Mutational analysis of a nanobody designed against a nitrile hydratase beta subunit domain

The target was a nitrile hydratase beta subunit domain-containing protein from Actinomycetes, and the sequence used may represent one domain of it.

Target sequence: MGDFRAGERVRVRAGDPAGHTRVPRYVRGQVGRIVESQGRWALADEVAAGVAEPRVEAVYTVAFAARDLWGEGDHEVTVDLWESYIERARRAEA

The binder was a 116-residue nanobody (VHH) with this starting sequence: QLQLVESGGGLVQAGGSMRLSCAASGSKKKDLMGWHRQAPGKQRELVAAIAEKGGYLDDSVKGRFTISRDNTKNTVYLQMNSLKVEDTAVYYCARKKDFESLRPYWGQGTQVTVSS

Predicted structure:
């Protein structure tokens, strides 16, 4: 399930989903806010390898408060995340 | 510096053909390049993508569209044949670097209108 809407709070998974190897360490496990969808994209490694039916996933821009990430700053940091890296934050998560 | 310059859109009759071009100066052959489209009132959808050795075409356009790349011109092409009214949309060229969590770089879009 990867139909996230702008404003939703999401948590970044700590581990890498299959076929994905990179998300910045400083956002792993952190809660951010969906800014917008960047559309669905075929996984580059699968397209390049000639996989017959490459996986397609949505990519989202997610914003994090700098203060939440490293304790200071009043700006936001955005990171683009494949839907496999994110899940809805529970209401009580802070 | 990456620049995506789209061209080739316009008005075409159903059953006709059109080729979109995306001059992608500053792109690398390992980048995932793609075409997305957005029809009025609909979400933007992936149409086609191309990487170093392979490509992707959405099921709705297989057999009618082809995607290709000319690395000497840093240009990606979308050849659209047997066009249907439902292909009417703004078509966006885009670049995604999959190894980094960078926002895709989007072109400004080109209108394709297919009349019946």
């Amino acid at each position: 399930m990867g139909d996230f809407r702008a404003g939703e709070r999401v948590r970044v998974r700590a581990g890498d989903p299959a076929g994905h190897t990179r998300v910045p360490r400083y956002v792993r496990g952190q809660v951010g806010r969906i800014v917008e969808s960047q559309g669905r994209w075929a996984l580059a490694d699968e397209v390049a390898a000639g996989v017959a039916e490459p996986r397609v996933e949505a990519v989202y821009t997610v914003a994090f408060a700098a203060r939440d990430l490293w304790g200071e700053g009043d700006h936001e940091v955005t990171v683009d995340l494949w839907e496999s890296y994110i899940e809805r934050a529970r209401r009580a998560e802070a | 510096q990456l620049q995506l310059v789209e061209s080739g859109g316009g008005l075409v009759q159903a059953g006709g053909s059109m080729r979109l071009s995306c001059a992608a100066s500053g792109s690398k052959k390992k980048d995932l390049m793609g075409w997305h489209r957005q029809a009025p009132g609909k979400q933007r959808e992936l149409v086609a993508a191309i990487a170093e050795k392979g490509g992707y075409l959405d099921d709705s356009v297989k057999g009618r569209f082809t995607i290709s790349r000319d690395n000497t011109k840093n240009t990606v092409y979308l050849q659209m044949n047997s066009l249907k009214v439902e292909d009417t949309a703004v078509y966006y060229c885009a670049r995604k670097k999959d190894f980094e969590s960078l926002r895709p770089y989007w072109g400004q879009g080109t209108q394709v209108t297919v009349s019946s």

The site on the target comprised strand residues (Q38, R40, W41, A42, V56, V59 and T78 to W82), helical residues (Y26, A44, V47 and A48) and loop residues (R22, P24, G50 and P54). Numbering is sequential along each chain and follows no antibody scheme. All structures and binding outcomes described here came from computation, and none was measured. Each step was compared with the baseline, the best design up to that point.

In step 1, the CDR3 mutation R103→D reduced predicted binding. Neither the starting design nor the variant could be placed reliably on the target, so no contact explained the difference. The starting design remained the baseline.

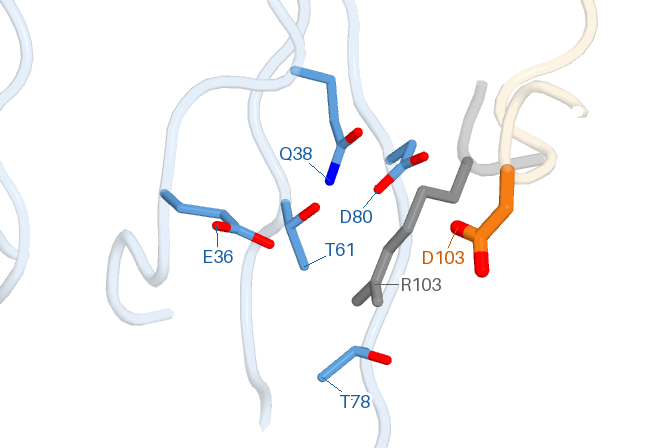
R103→D near target Q38, T78 and D80, with the old side chain in gray, the new one in orange and target residues in blue. Here and below, any dashes link polar atoms that lie close in one sampled model; only those that persist from model to model count as bonds in the text.

In step 2, K96→F + R103→S + P104→V greatly improved predicted binding and became the baseline. The nanobody now had a well-defined position on the target. F96 packed against target W41, V59, D80 and W82, while V104 lay against target Q38, W41 and D80 and hydrogen-bonded to D80 through its backbone. S103 only grazed target D80. An aromatic ring plausibly suited the tryptophans better than lysine, and valine supplied a backbone NH that proline lacks, but the individual contributions were not separated.

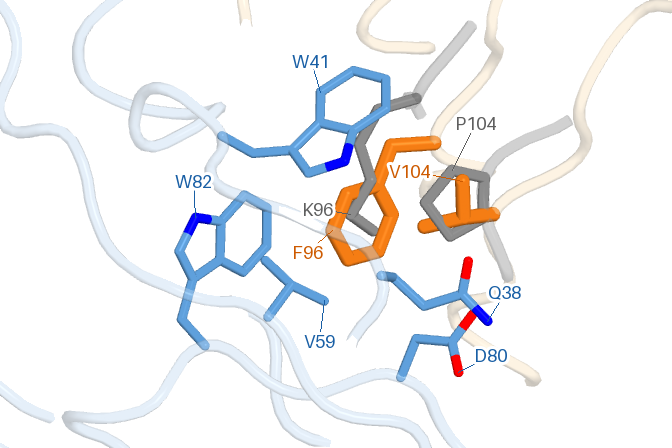
K96→F and P104→V with target Q38, W41, V59, D80 and W82.

Step 3, L32→S + Y56→L, gave a far poorer predicted binder and was discarded. In the baseline, L32 of CDR1 had contacted target W41, A44 and V47, and Y56 of CDR2 had covered target A42, P54 and V56. The variant had no reliable placement, perhaps because smaller side chains left these nonpolar surfaces poorly covered.

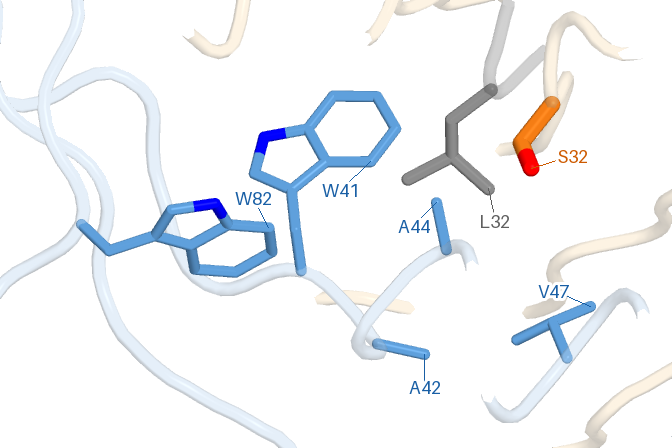
L32→S with target W41, A44, V47 and W82.

With G55→L + V104→K in step 4, computed binding went down, and the baseline was kept. Binder position 55 stayed at the margin of the interface. K104 retained contact with target Q38 but lost valine's packing on target W41 and D80, along with its hydrogen bond. Binder L102 also lost its backbone hydrogen bond with target D80, and binder F99 replaced it against target P24. Lysine may therefore have unsettled the neighboring stretch of CDR3.

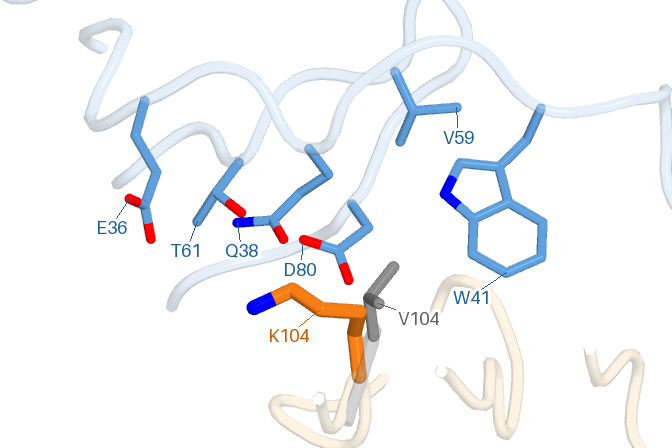
V104→K with target Q38, W41, V59 and D80.

Step 5, I50→V + Y56→L, was predicted to be strongly deleterious and was not retained. Either residue at binder position 50 only brushed target V47. L56 scarcely reached target A42, P54 and V56, where tyrosine had packed, although binder W106 gained contact with target W41. Loss of the ring was the likelier cause, consistent with step 3, but Y56→L was never tested alone.

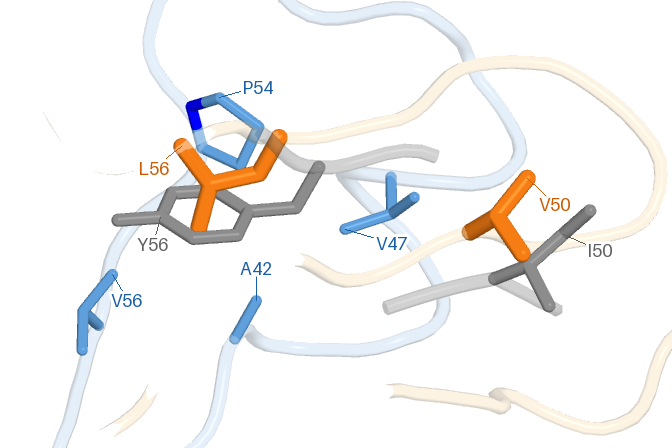
Y56→L and I50→V with target A42, V47, P54 and V56.

In step 6, A94→V + F96→M reduced predicted binding, leaving the baseline in place. V94 contacted target W41 as alanine had. M96 kept target W41, V59 and W82 but lost D80, and binder L102 came away from target P24. Flexible methionine may have fitted less snugly than a flat ring, or valine may have crowded the site.

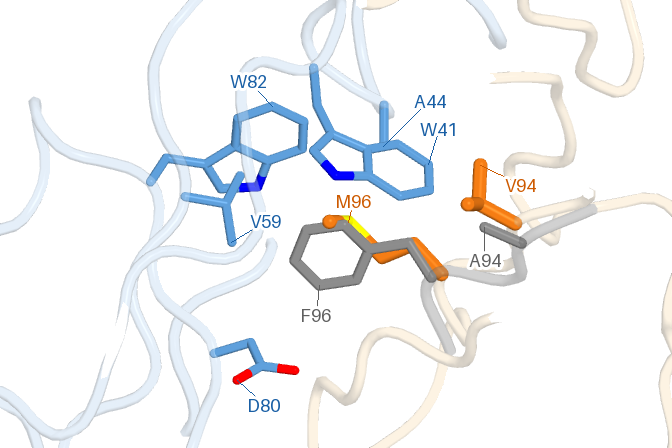
F96→M and A94→V with target W41, V59, D80 and W82.

Step 7, G55→T + S103→A, left predicted binding essentially unchanged and was not carried forward. Before and after, binder position 55 made only marginal contact with target V47 and P54, as did position 103 with target D80, which probably explained the tolerance. A new contact between binder E52 and target A48 brought no evident gain.

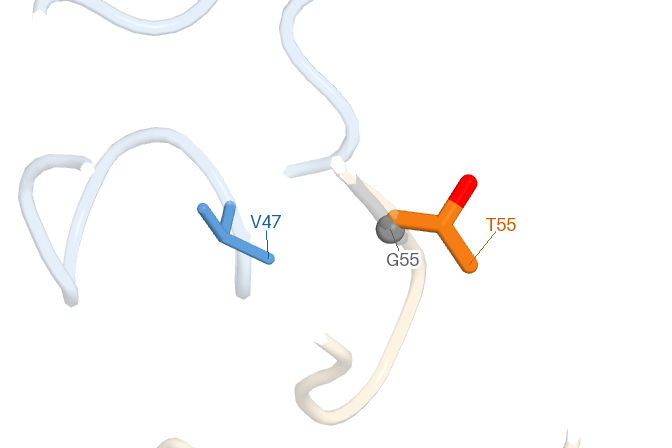
G55→T with target V47.

After S103→N + V104→R in step 8, computed binding went down sharply, and the pair was dropped. The nanobody could no longer be positioned with confidence. As in step 4, a long cationic side chain had replaced the valine lying against target Q38, W41 and D80, suggesting a preference for a compact nonpolar residue, though N103 may have contributed.

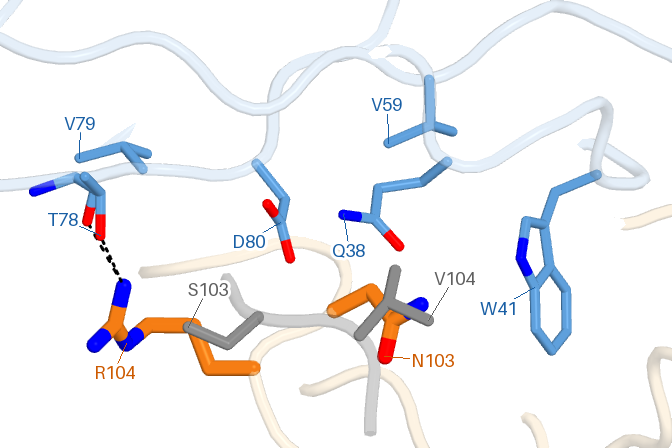
V104→R and S103→N with target Q38, W41, V59 and D80.

Step 9, K53→G + F96→R + L102→A, produced a much poorer predicted binder, which was rejected. No dependable binding geometry remained. K53 had been peripheral, but F96 had packed against target W41 and W82, and L102 against target R22, P24 and V79. Placing a charge at the former site and trimming the side chain at the latter were both plausible causes.

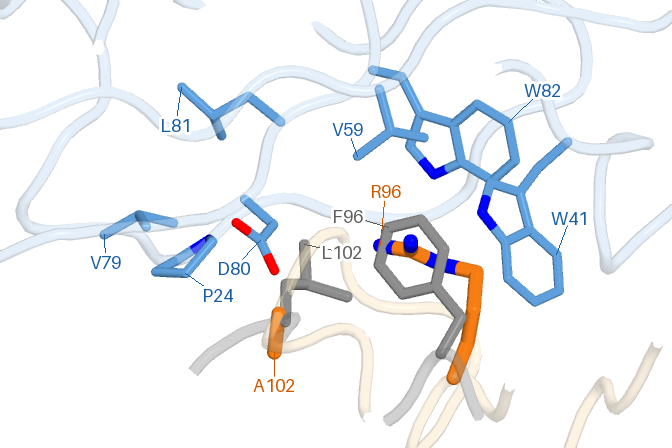
F96→R and L102→A with target P24, W41, V79, D80 and W82.

In step 10, L102→A + S103→D + V104→P greatly reduced predicted binding and was set aside. A102 lost leucine's packing and its backbone pairing with target D80, while D103 brought a like charge close to that aspartate. P104 contacted only target Q38 and had no NH to donate. Binder F96 also lost target D80, so the interactions around this residue appeared broadly disrupted, and a new contact from binder W106 to target W41 did not compensate.

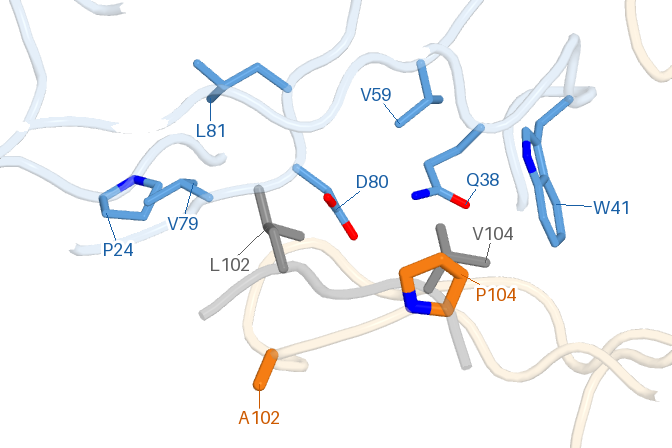
V104→P and L102→A with target P24, Q38, W41, V79 and D80.

Step 11, F96→I + D98→L, was predicted to be beneficial and became the baseline. I96 kept target W41 and W82 but lost V59 and D80. L98 exchanged aspartate's salt bridge with target R22 for packing on target A44, and binder G54 lost a backbone hydrogen bond with target V47. A nonpolar residue beside the helix may have outweighed these losses, although neither mutation was isolated.

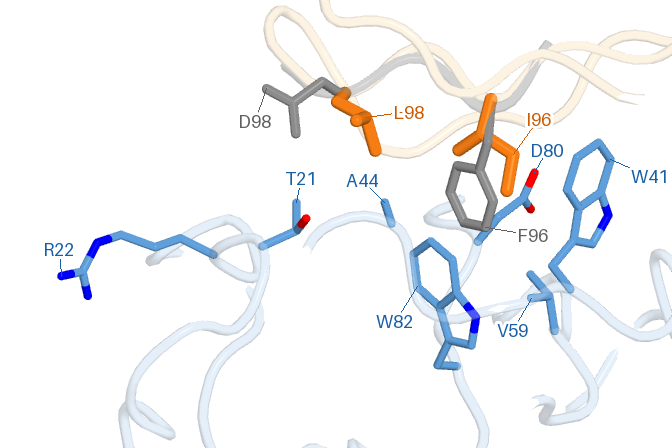
F96→I and D98→L with target R22, W41, A44 and W82.

With S103→R in step 12, computed binding went up, and the mutation was carried forward. Arginine, like serine, made only glancing contact with target D80, so direct contacts did not explain the gain. Longer-range attraction to the aspartate was possible and would fit the poorer predictions for both D103 variants.

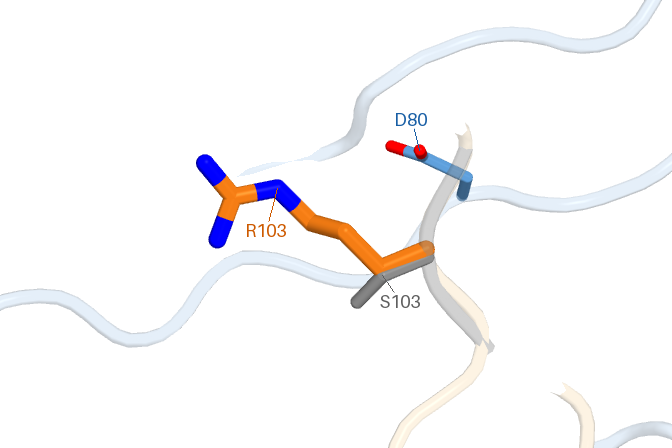
S103→R with target D80.

Step 13, G54→E, was predicted to be roughly neutral, and glycine was kept. Glycine had lightly touched target V47 and A48, whereas glutamate packed on target A48 and G50. Binder L46 meanwhile lost contact with target A42, which may have offset any benefit.

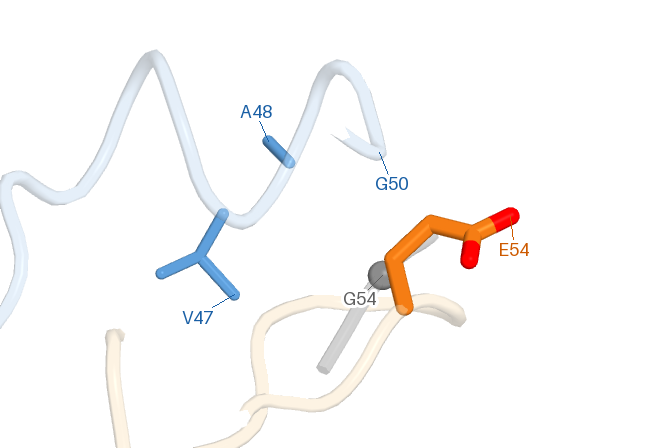
G54→E with target V47, A48 and G50.

In step 14, G54→A + I96→F gave a better predicted binder and a new baseline. A54 packed on target A48, and F96 regained target V59 and D80 while keeping both tryptophans. Binder L102 shifted its packing from target D80 and W82 to P24 and V79. The ring's broader coverage probably helped, suggesting that step 11 had gained despite isoleucine, but a contribution from A54 could not be excluded.

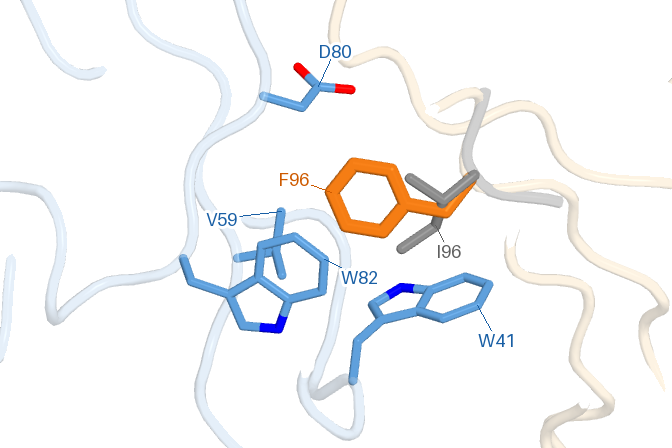
I96→F with target W41, V59, D80 and W82.

Step 15, F96→R + R103→A, strongly reduced predicted binding and was discarded. As in step 9, the variant carrying R96 lacked a reliable placement. The surface around target W41, V59 and W82 probably accommodated a buried charge poorly. Removing R103, which had skimmed target T78 and D80, may have added to the loss.

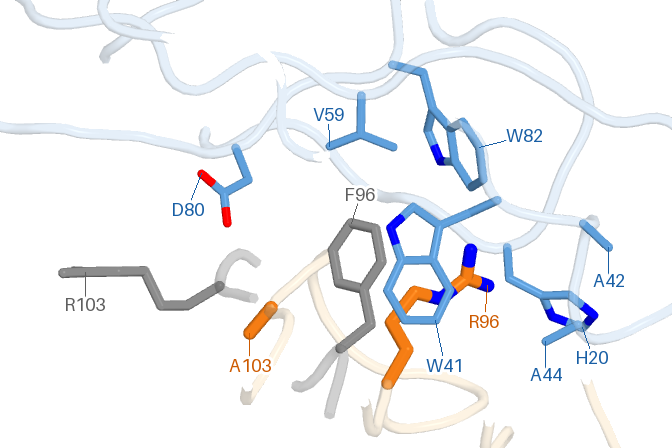
F96→R and R103→A with target W41, V59, D80 and W82.

With G34→D + L98→N + L102→Q in step 16, computed binding fell steeply, and the baseline stood. D34 pressed a carboxylate against target W41, N98 lost leucine's packing on target A44 and W82, and binder H36 lost its hydrogen bond to the backbone of target R40. Q102 kept leucine's contacts and added hydrogen bonds to the backbone of target R22 and D80, and binder W106 reached target W41. These gains were probably outweighed by lost packing and the cost of removing polar groups from water.

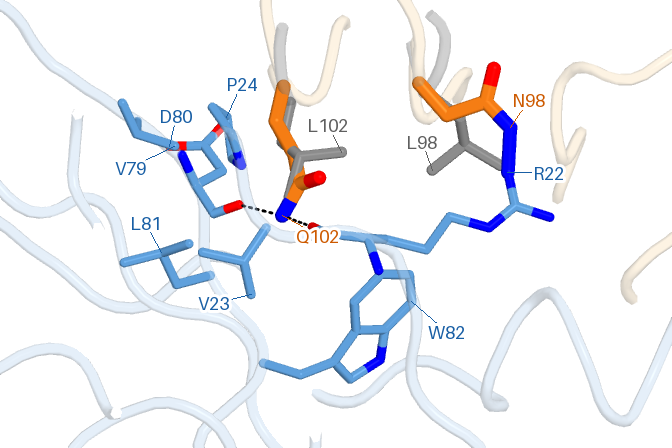
L102→Q and L98→N with target R22, P24, V79, D80 and W82.

In step 17, A51→L + A54→W left predicted binding about the same and was not adopted. L51 added target A44 to alanine's contacts with V47 and A48. W54 spread across target V47, A48 and G50 and hydrogen-bonded to the A48 backbone. This part of the site appeared to accept bulk without rewarding it.

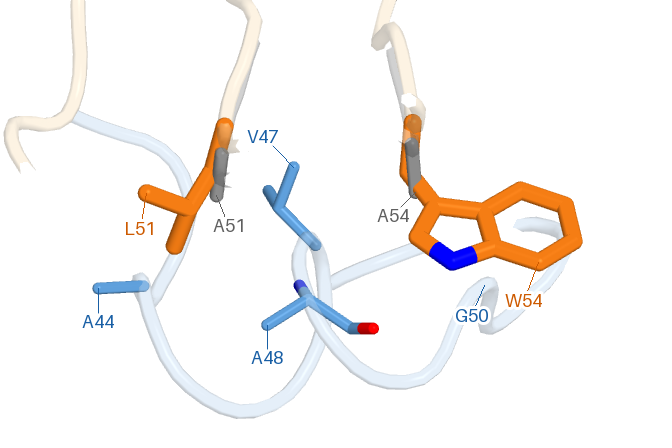
A54→W and A51→L with target A44, V47, A48 and G50.

Step 18, A51→V + F96→L + V104→I, was predicted to be deleterious and was not kept. V51 preserved alanine's contacts, but L96 retained only target W82. I104 kept the backbone hydrogen bond while trading packing on target D80 for V59. Elsewhere, binder L32, Y56 and L98 lost target V47, V56 and W82, respectively, while binder L102 and W106 gained target D80 and W41. The reduced coverage at position 96 was a plausible cause, though not an isolated one.

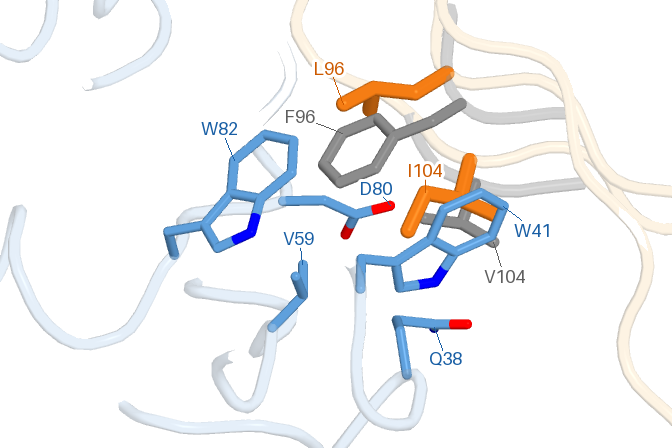
V104→I and F96→L with target Q38, W41, V59, D80 and W82.

The best design overall was that of step 14, a far better predicted binder than the start, with a confidently modelled interface. It differed from the start by G54→A + K96→F + D98→L + P104→V, position 103 having returned to arginine.

Final sequence: QLQLVESGGGLVQAGGSMRLSCAASGSKKKDLMGWHRQAPGKQRELVAAIAEKAGYLDDSVKGRFTISRDNTKNTVYLQMNSLKVEDTAVYYCARFKLFESLRVYWGQGTQVTVSS

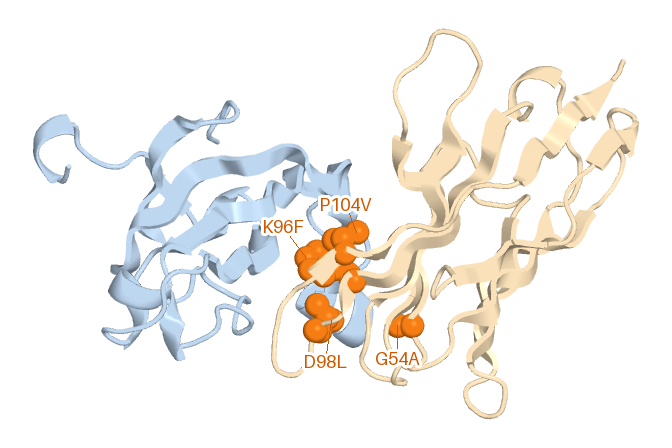
The final complex, with the target in pale blue, the binder in pale orange and side chains that differ from the start as orange spheres.

Taken together, the predictions favored nonpolar coverage of target W41, V59 and W82, combined with backbone hydrogen bonds to target D80. CDR3 supplied much of this through aromatic F96, aliphatic L98 against target A44 and W82, L102 against target P24 and V79, and compact V104 with its backbone NH available. Binder L32 and aromatic Y56 extended the coverage toward the helix and the patch around target P54, and framework residues H36 and W106 hydrogen-bonded to the target R40 backbone and Q38, respectively. Arginine was preferred at binder position 103 despite little direct contact. Most other preferences were inferred from combined mutations and were therefore less certain.

Small residues sufficed at binder positions 51, 54 and 55, where further bulk brought no predicted gain. The predictions disfavored variants with a charge at binder positions 34, 96 or 104, an acid at 103, proline at 104, or smaller or more polar side chains at 32, 56, 98 and 102. They favored preserving the hydrophobic core and its backbone hydrogen bonds over adding polar contacts at their expense.